The target was the DNA repair protein RadC from Sphingomonadales, possibly a single domain of it.

Target sequence: MTMLHALRTQLGQTPILSTSEALTNYLFASMAYNAIEHLRVLFLNSTNRLLRDEVMARGTVNQAPLYPREILKRALELGATALIVVHNHPSGDPTPCQADVKATAHLAAAARALDIAVHDHLIVARTGWRSLRAEGLI

Starting nanobody, numbered sequentially along the chain: QVQLVESGGGLVQPGGRLRLSCAASGFTFDIYHTQWYRQSPGTERELVAAITTRGLRKDYGDSVKGRFTISRDNAKTTVYLEMNSLKPEDTATYYCSASLAFGEYWGRGTQVTVSS

In silico complex, binder last:
């Protein structure tokens, strides 16, 4: 609790980069050991500072659904202009699947129409994390 | 490689105007927000303006609101800062920036000097 609060506070002090140690430490501490999948969205402003960090969906062990309409509705409510999508794999394996890639591409297309950037989709697990953007999947 | 190159700075009298340009290359310009910052010697960099990828939202620092206008031309991969009603307090080095997924990128800056 105290360590997680300190990590979250640190994120609010600088612009968010999807592969930064500060972000990945926070996400690991908050999600790597969850028993079910959580889909979390980091809502950012135009200088990439964190406005809000929210769990948007929960699923079974395999997949939390990604709902573009609900994510973009929330982005508009918060005045967010950029997003980072995050989910965990309870299996411990952060390997992206084709469904993750496809769902992220659909979100990004819808977001662009509203002038909202999807910077990345991160997958977090006990053994590590993967970035769809860094791997060229989106 | 990512490059951001500012131009258009110079010496101007109070009340004058200038237009800064920032030419971007080496990345997919139209999927990233861009910003102008400024810095005077002995101070921290401060945000002047930010613009979203399609330009539908623009944000300004309080000290420049109403006087400066940010814009972008995605076909030319360029972001602009139109500066009107310039004051001596606007004297600074002006930097163009973008926060890509893997890093923050900055130009070398262009000097604006407003002298009474």
């Amino acid at each position: 609790m105290t360590m997680l609060h300190a990590l979250r506070t640190q994120l609010g002090q600088t612009p968010i980069l999807s592969t930064s140690e500060a972000l990945t430490n926070y996400l690991f501490a908050s999600m790597a050991y969850n028993a079910i999948e959580h889909l979390r969205v980091l809502f950012l402003n135009s200088t990439n500072r964190l406005l809000r960090d929210e769990v948007m969906a929960r699923g079974t062990v395999n997949q939390a659904p990604l709902y573009p309409r609900e994510i973009l509705k929330r982005a508009l409510e918060l005045g967010a202009t950029a997003l980072i999508v995050v989910h965990n794999h309870p299996s411990g394996d952060p390997t992206p699947c084709q469904a993750d890639v496809k769902a992220t591409a659909h979100l990004a297309a819808a977001a662009r129409a509203l002038d909202i950037a999807v910077h990345d989709h991160l997958i977090v697990a006990r053994t590590g994390w993967r970035s769809l953007r860094a791997e060229g999947l989106i | 490689q990512v490059q951001l190159v500012e131009s258009g700075g110079g010496l101007v009298q109070p009340g004058g105007r200038l237009r800064l340009s920032c030419a971007a290359s080496g990345f997919t310009f139209d999927i990233y927000h861009t910003q102008w910052y400024r810095q005077s010697p002995g101070t921290e960099r401060e945000l002047v303006a930010a613009i979203t990828t399609r330009g539908l939202r623009k944000d300004y620092g309080d000290s420049v609101k109403g006087r400066f206008t940010i814009s972008r031309d995605n076909a030319k991969t360029t972001v602009y800062l139109e500066m009107n009603s310039l004051k001596p307090e606007d004297t600074a080095t002006y930097y163009c920036s973008a926060s890509l997924a893997f890093g923050e990128y900055w130009g070398r800056g262009t000097q604006v000097t407003v002298s009474s």

All structures and binding effects described here, however plausible, were computed rather than measured.

## Leu56Arg

According to the prediction, the Leu56Arg mutant bound RadC far worse than the parent sequence. Leu56, in the binder's CDR2, had rested against the target's loop residue Asp115 and hydrogen-bonded to it through the backbone. Arginine might have paired with that acid, but the mutant could not be placed reliably on the target, so the cause of the loss remained unclear.

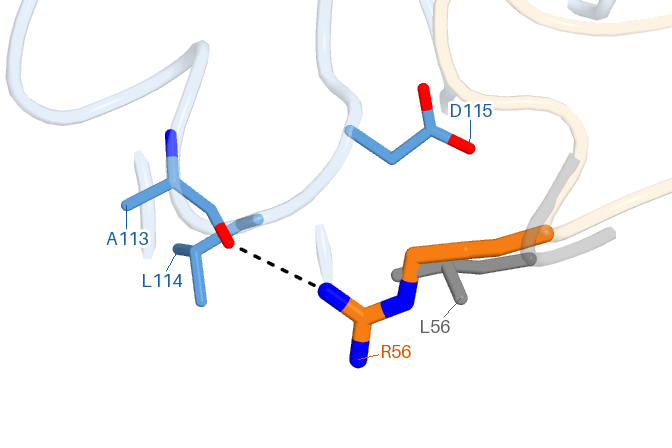
Leu56Arg near the target's Ala113, Leu114 and Asp115, with the old side chain in gray, the new one in orange and target residues in blue. Here and below, any dashes link polar atoms that lie close in one sampled model; the text goes by what most predictions agree on, which may be fewer bonds.

## Tyr32Asp

With Tyr32Asp, the nanobody likely ranked far below the parent sequence as a binder. Tyr32, in CDR1, had only grazed the target's His119 and Arg133, and the mutant yielded no dependable model of the complex. Such light contacts hardly explained the drop, though the aromatic ring may have supported the binder's own loop in a way a small acid could not.

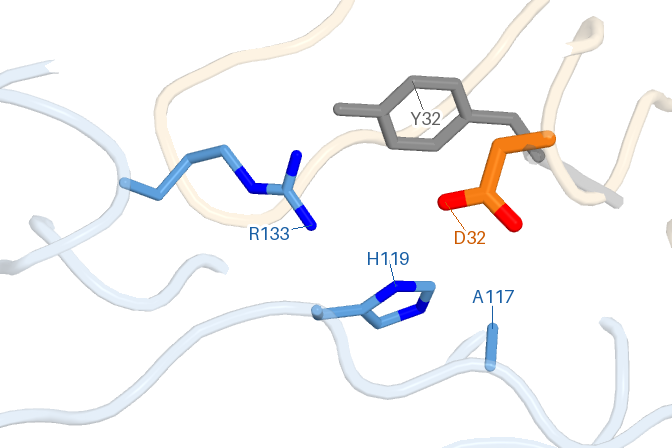
Tyr32Asp with the target's Ala117, His119 and Arg133.

## Ile31Glu

On a quick pass, Ile31Glu seemed to help predicted binding. Ile31, also in CDR1, had lain at the edge of contact with the target's Arg112, Ala117 and Arg133. Glutamate formed a salt bridge with Arg133, probably making better use of these basic surroundings than a hydrocarbon had. Elsewhere in the binder, Tyr32 settled against the target's His119, and the Gly55 backbone gained a hydrogen bond to Asp115. This mutant became the parent sequence.

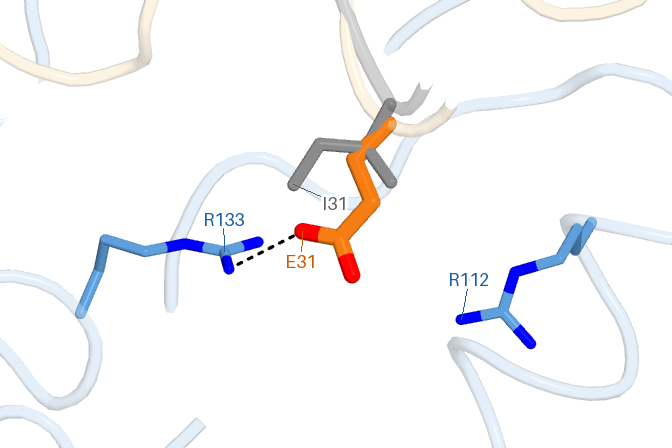
Ile31Glu with the target's Arg112 and Arg133.

## Tyr32Phe

With Tyr32Phe introduced, the computed affinity for RadC held about steady. Phenylalanine kept the CDR1 ring against the target's His119 and also met Arg133. The hydroxyl therefore looked dispensable, and the ring the more useful part of the residue. The parent sequence retained Tyr32.

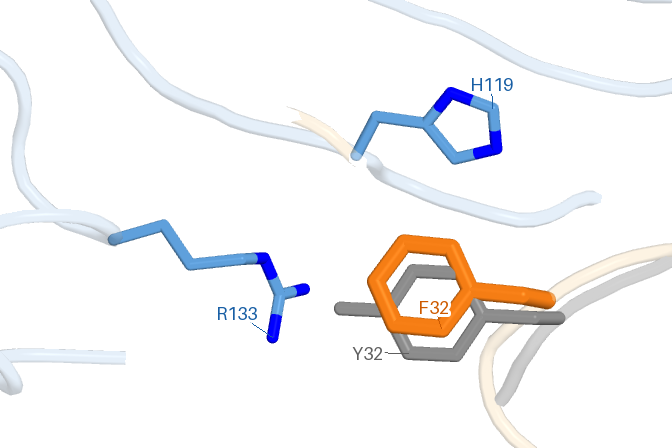
Tyr32Phe with the target's His119 and Arg133.

## Tyr32Gln/Ala50Pro

The predicted verdict on Tyr32Gln/Ala50Pro was much weaker binding than the parent sequence. Tyr32 had leaned on the target's His119, while Ala50, in CDR2, had just reached Ser46 and Thr47. No trustworthy binding orientation emerged for the mutant. Glutamine removed the aromatic ring and proline may have distorted the backbone, but their effects could not be separated. Neither was kept.

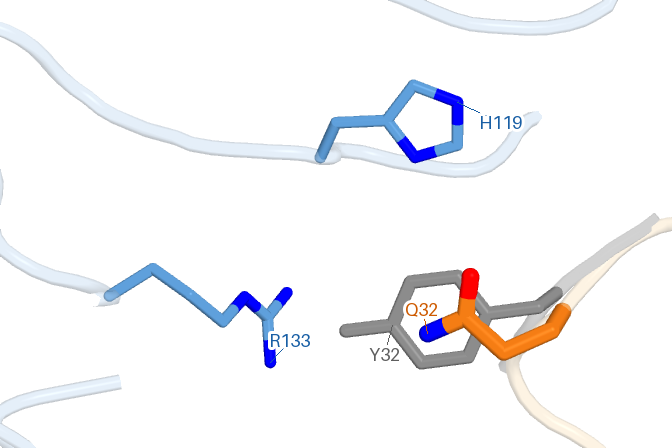
Tyr32Gln with the target's His119 and Arg133.

## Thr53Asn/Arg57Lys

Scoring against the target placed Thr53Asn/Arg57Lys far below the parent sequence in predicted binding. In CDR2, Thr53 had hydrogen-bonded to the target's Asp115 through both backbone and side chain, and asparagine kept only the backbone bond. Arg57 had bonded to the backbone of the target's Gly79, whereas lysine merely brushed Thr81 and Asp115. The binder's Gly55 also lost its bond to Asp115. Lysine may have lacked the reach of arginine, though neither mutation could be blamed alone.

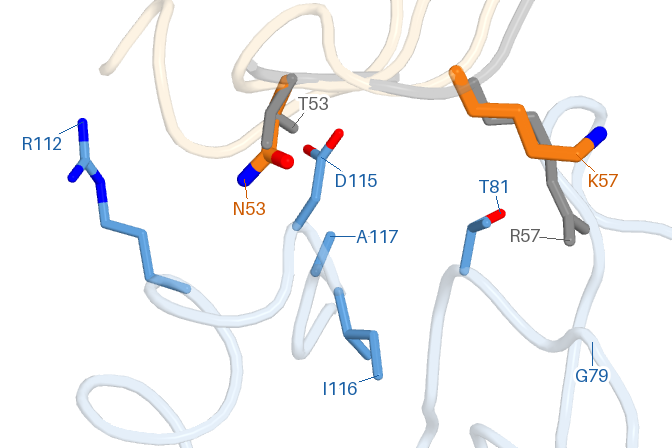
Thr53Asn/Arg57Lys with target residues including Gly79, Thr81 and Asp115.

## Ala50Leu

The Ala50Leu mutant was predicted to bind far worse than the parent sequence. Leucine made fuller contact with the target's Ser46 than alanine had, but neighbouring binder residues gave way. His33 lost a hydrogen bond to Thr81, Gln35 lost its bond to the Ser46 backbone, and framework Leu47 separated from Thr47. The larger side chain probably wedged this part of the interface open, so Ala50 stayed.

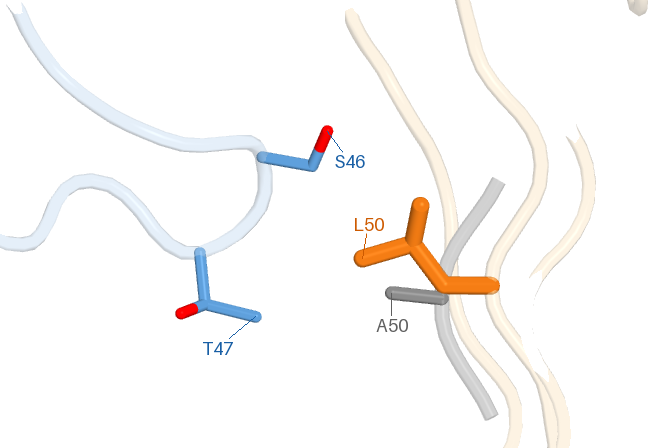
Ala50Leu with the target's Ser46 and Thr47.

## Thr53Val

Carrying Thr53Val, the nanobody likely ranked above the parent sequence as a binder. Valine has nearly the shape of threonine, with a methyl in place of the hydroxyl. It kept the backbone hydrogen bond to the target's Asp115 and traded the side-chain bond for nonpolar contact. The binder's Arg57 gained a backbone bond to Asp115, while Gly55 lost its own.

The hydroxyl thus appeared unnecessary, and CDR2 may have seated better without it. The Thr53 and Gly55 bonds lost here had also been lost in Thr53Asn/Arg57Lys, so their absence alone was unlikely to explain that earlier drop. Val53 was carried forward.

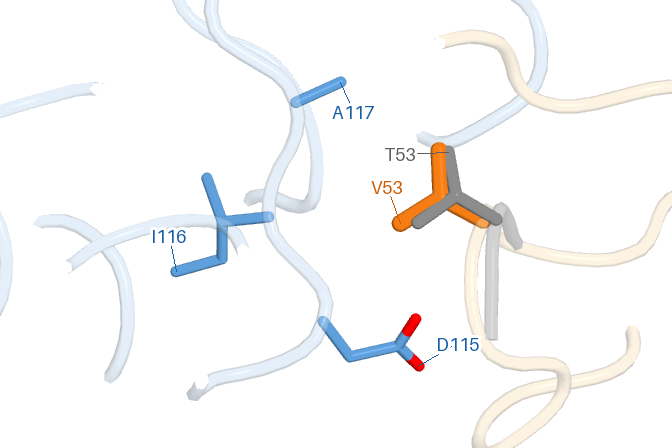
Thr53Val with the target's Asp115, Ile116 and Ala117.

## Val53Phe/Phe102Tyr

At first look, Val53Phe/Phe102Tyr seemed neutral for predicted binding. Phe53 spread across the target's Arg112, Asp115, Ile116 and Ala117 but lacked the backbone bond that valine had made to Asp115. In CDR3, Phe102 had touched the target's Thr19, Arg133 and Ala134, and tyrosine retained only Arg133. Gains and losses may have cancelled, or both mutations may have mattered little. The parent sequence was unchanged.

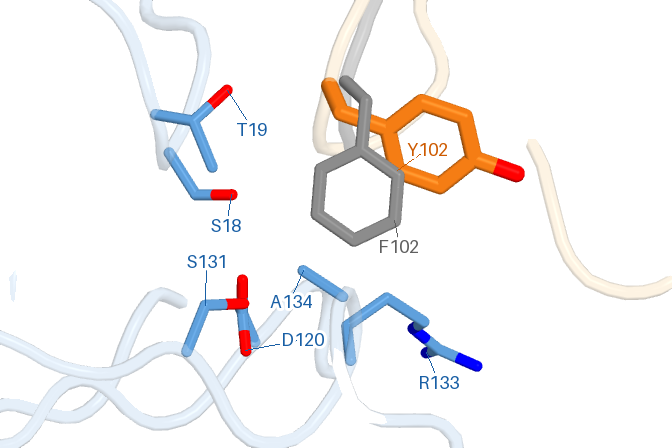
Phe102Tyr with target residues including Thr19, Arg133 and Ala134.

## Arg54His

Once Arg54His was introduced, the modelled affinity fell far below that of the parent sequence. Arg54, in CDR2, had hydrogen-bonded to the backbone of the target's helical Ala113. Histidine bonded to the Arg112 backbone instead, while preserving the packing against Arg112 and Asp115 and the backbone bond to Asp115.

The binder's Arg57 lost its bond to Asp115, Tyr32 exchanged contact with His119 for a hydrogen bond to Arg133, and Ala101 met Asp120. These shifts suggested that arginine's length and charge had helped position the whole binder, and Arg54 was retained.

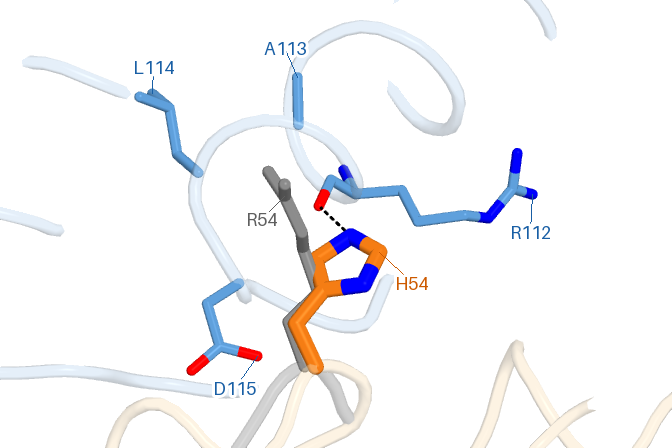
Arg54His with the target's Arg112, Ala113, Leu114 and Asp115.

## His33Gln

For His33Gln, the computed verdict was improved binding. His33, in CDR1, had contacted the target's Ser46 and strand residue Thr81, hydrogen-bonding to the latter's backbone and side chain. Glutamine gave up the bond to that backbone, kept the rest, and added bonds to Asn48 and the Asn45 backbone. Its flexible amide, both a donor and an acceptor, apparently suited this polar loop better than a rigid ring.

The binder's Ala50, Ala101 and Glu104 also gained contact with Ser46, Arg133 and Leu17, respectively, while Phe102 left Thr19. Gln33 joined the parent sequence.

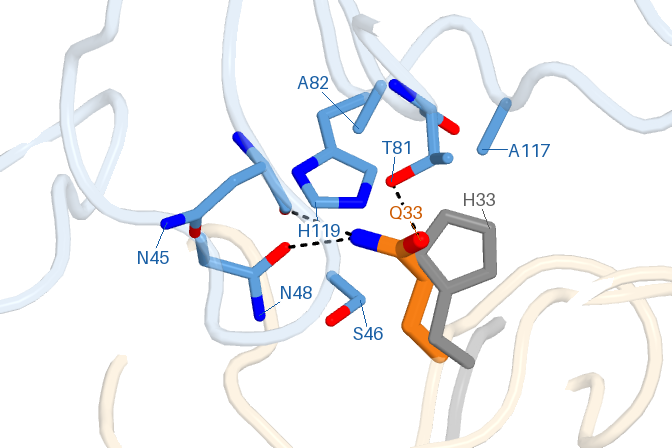
His33Gln with target residues including Asn45, Ser46, Asn48 and Thr81.

## Gln33Leu

Scored against RadC, Gln33Leu came out below the parent sequence in expected affinity. Leucine still touched the target's Ser46 but could not hydrogen-bond to Asn45, Asn48 or Thr81. The binder's Gln35 also lost contact with Thr47, although Arg57 gained contact with Thr81. Since leucine is similar to glutamine in size, the result pointed to polarity as the useful property here. Gln33 remained.

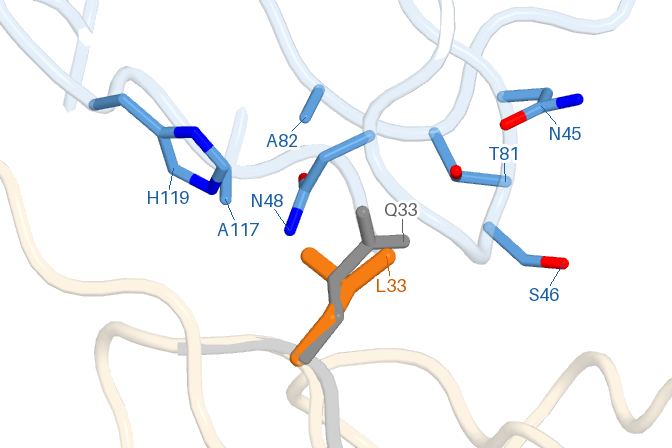
Gln33Leu with target residues including Asn45, Ser46, Asn48 and Thr81.

## Ser99Asp/Phe102Arg

The prediction had Ser99Asp/Phe102Arg binding better than the parent sequence. In CDR3, Ser99 had simply lain against the target's Asn48. Aspartate hydrogen-bonded to it and reached Pro15 and Leu17 as well. Phe102 had by then been resting on the target's Ala134, whereas arginine only skimmed Thr19. The contacts made Asp99 the more plausible contributor, but neither mutation was tested alone. Both were carried forward.

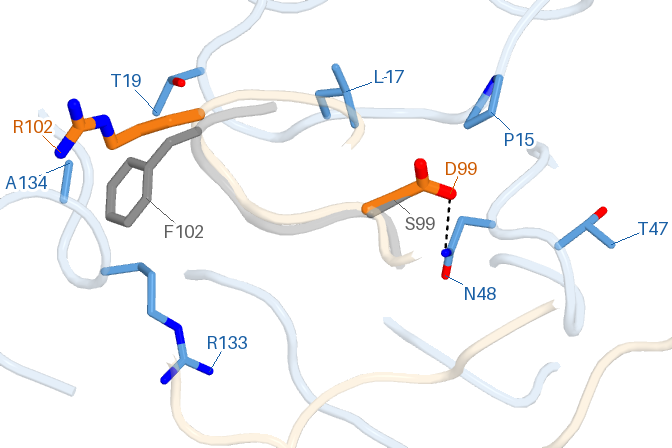
Ser99Asp/Phe102Arg with target residues including Pro15, Leu17, Thr19, Asn48 and Ala134.

## Gly55Asp/Arg57Tyr

With Gly55Asp/Arg57Tyr, the nanobody likely ranked far beneath the parent sequence as a binder. Gly55 had sat just within reach of the target's Asp115, and Arg57 had linked the Gly79 backbone and Asp115 through hydrogen bonds. The mutant's placement was too uncertain to assign new contacts. Aspartate may have repelled Asp115 or strained the CDR2 turn, and tyrosine removed arginine's guanidinium group. Either could have been responsible, and neither was adopted.

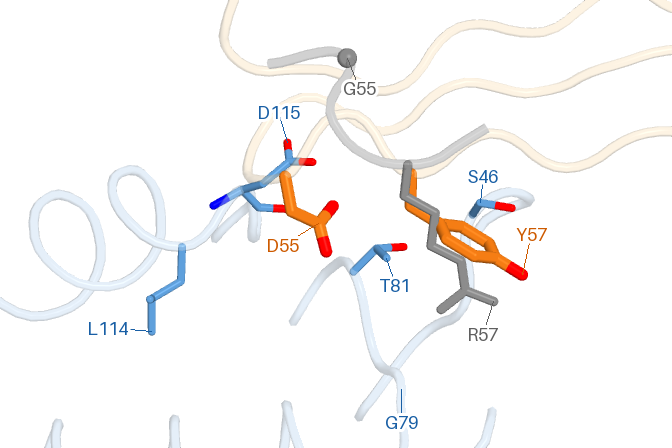
Gly55Asp/Arg57Tyr laid onto the earlier design's pose, with target residues including Gly79, Thr81 and Asp115.

## Leu56Ile

A quick assessment of Leu56Ile showed about the same predicted binding as the parent sequence. Isoleucine reproduced both leucine's backbone hydrogen bond to the target's Asp115 and its side-chain contact. Together with Leu56Arg, this suggested that the position suited a medium-sized aliphatic residue, with little regard for branching. Leu56 was kept.

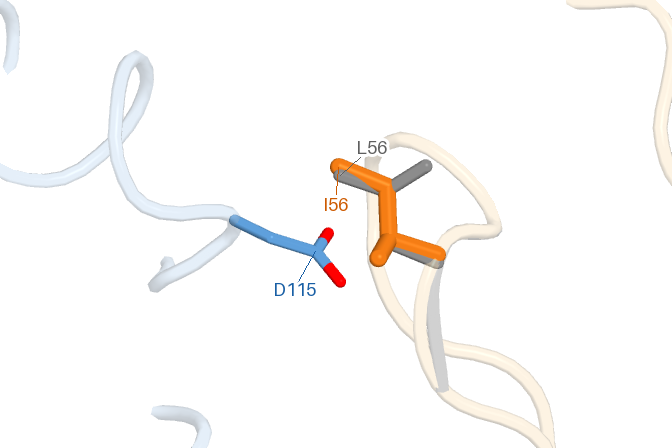
Leu56Ile with the target's Asp115.

## What the predictions favored

The best design carried Ile31Glu/His33Gln/Thr53Val/Ser99Asp/Phe102Arg. It was predicted to bind far better than the starting nanobody, with a confidently modelled interface.

Final sequence: QVQLVESGGGLVQPGGRLRLSCAASGFTFDEYQTQWYRQSPGTERELVAAITVRGLRKDYGDSVKGRFTISRDNAKTTVYLEMNSLKPEDTATYYCSADLARGEYWGRGTQVTVSS

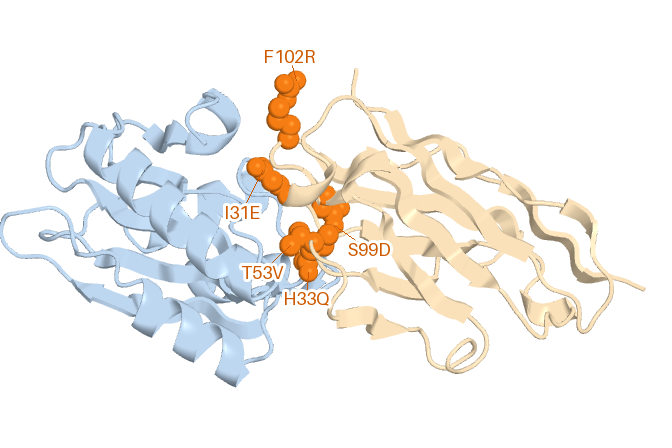
The final complex, with the target in pale blue, the binder in pale orange and side chains that differ from the start as orange spheres.

The predictions favored a CDR2 gathered around the target's Asp115, bonding to it through the Thr52 side chain and the backbones of residues 53, 54, 56 and 57. Valine suited position 53, and leucine or isoleucine suited 56. Arg54 and Arg57 reached the target's backbone at Arg112/Ala113 and Gly79, respectively. Every mutant that replaced either arginine fared far worse in the models, although Arg57 was never changed alone.

In CDR1, the models favored an acid at 31 facing the target's Arg133, beside the unmutated Asp30, which paired with Arg112. Position 32 suited an aromatic ring. The target's Asn45 to Asn48 loop and Thr81 called for polar partners, supplied by Gln33, Gln35, Asp59 and Asp99, with a small alanine at 50 and framework Leu47 against Thr47. CDR3 also met Pro15 and Leu17 through Asp99 and Glu104, and Thr19 through the Ala101 backbone. Asp99 and Arg102 were supported only as a pair.

The predictions argued against bulk at 50, aspartate at 32, leucine at 33, histidine at 54 and arginine at 56. Gln32, Pro50, Asn53, Asp55, Lys57 and Tyr57 also warranted caution, though each appeared only in a double mutant.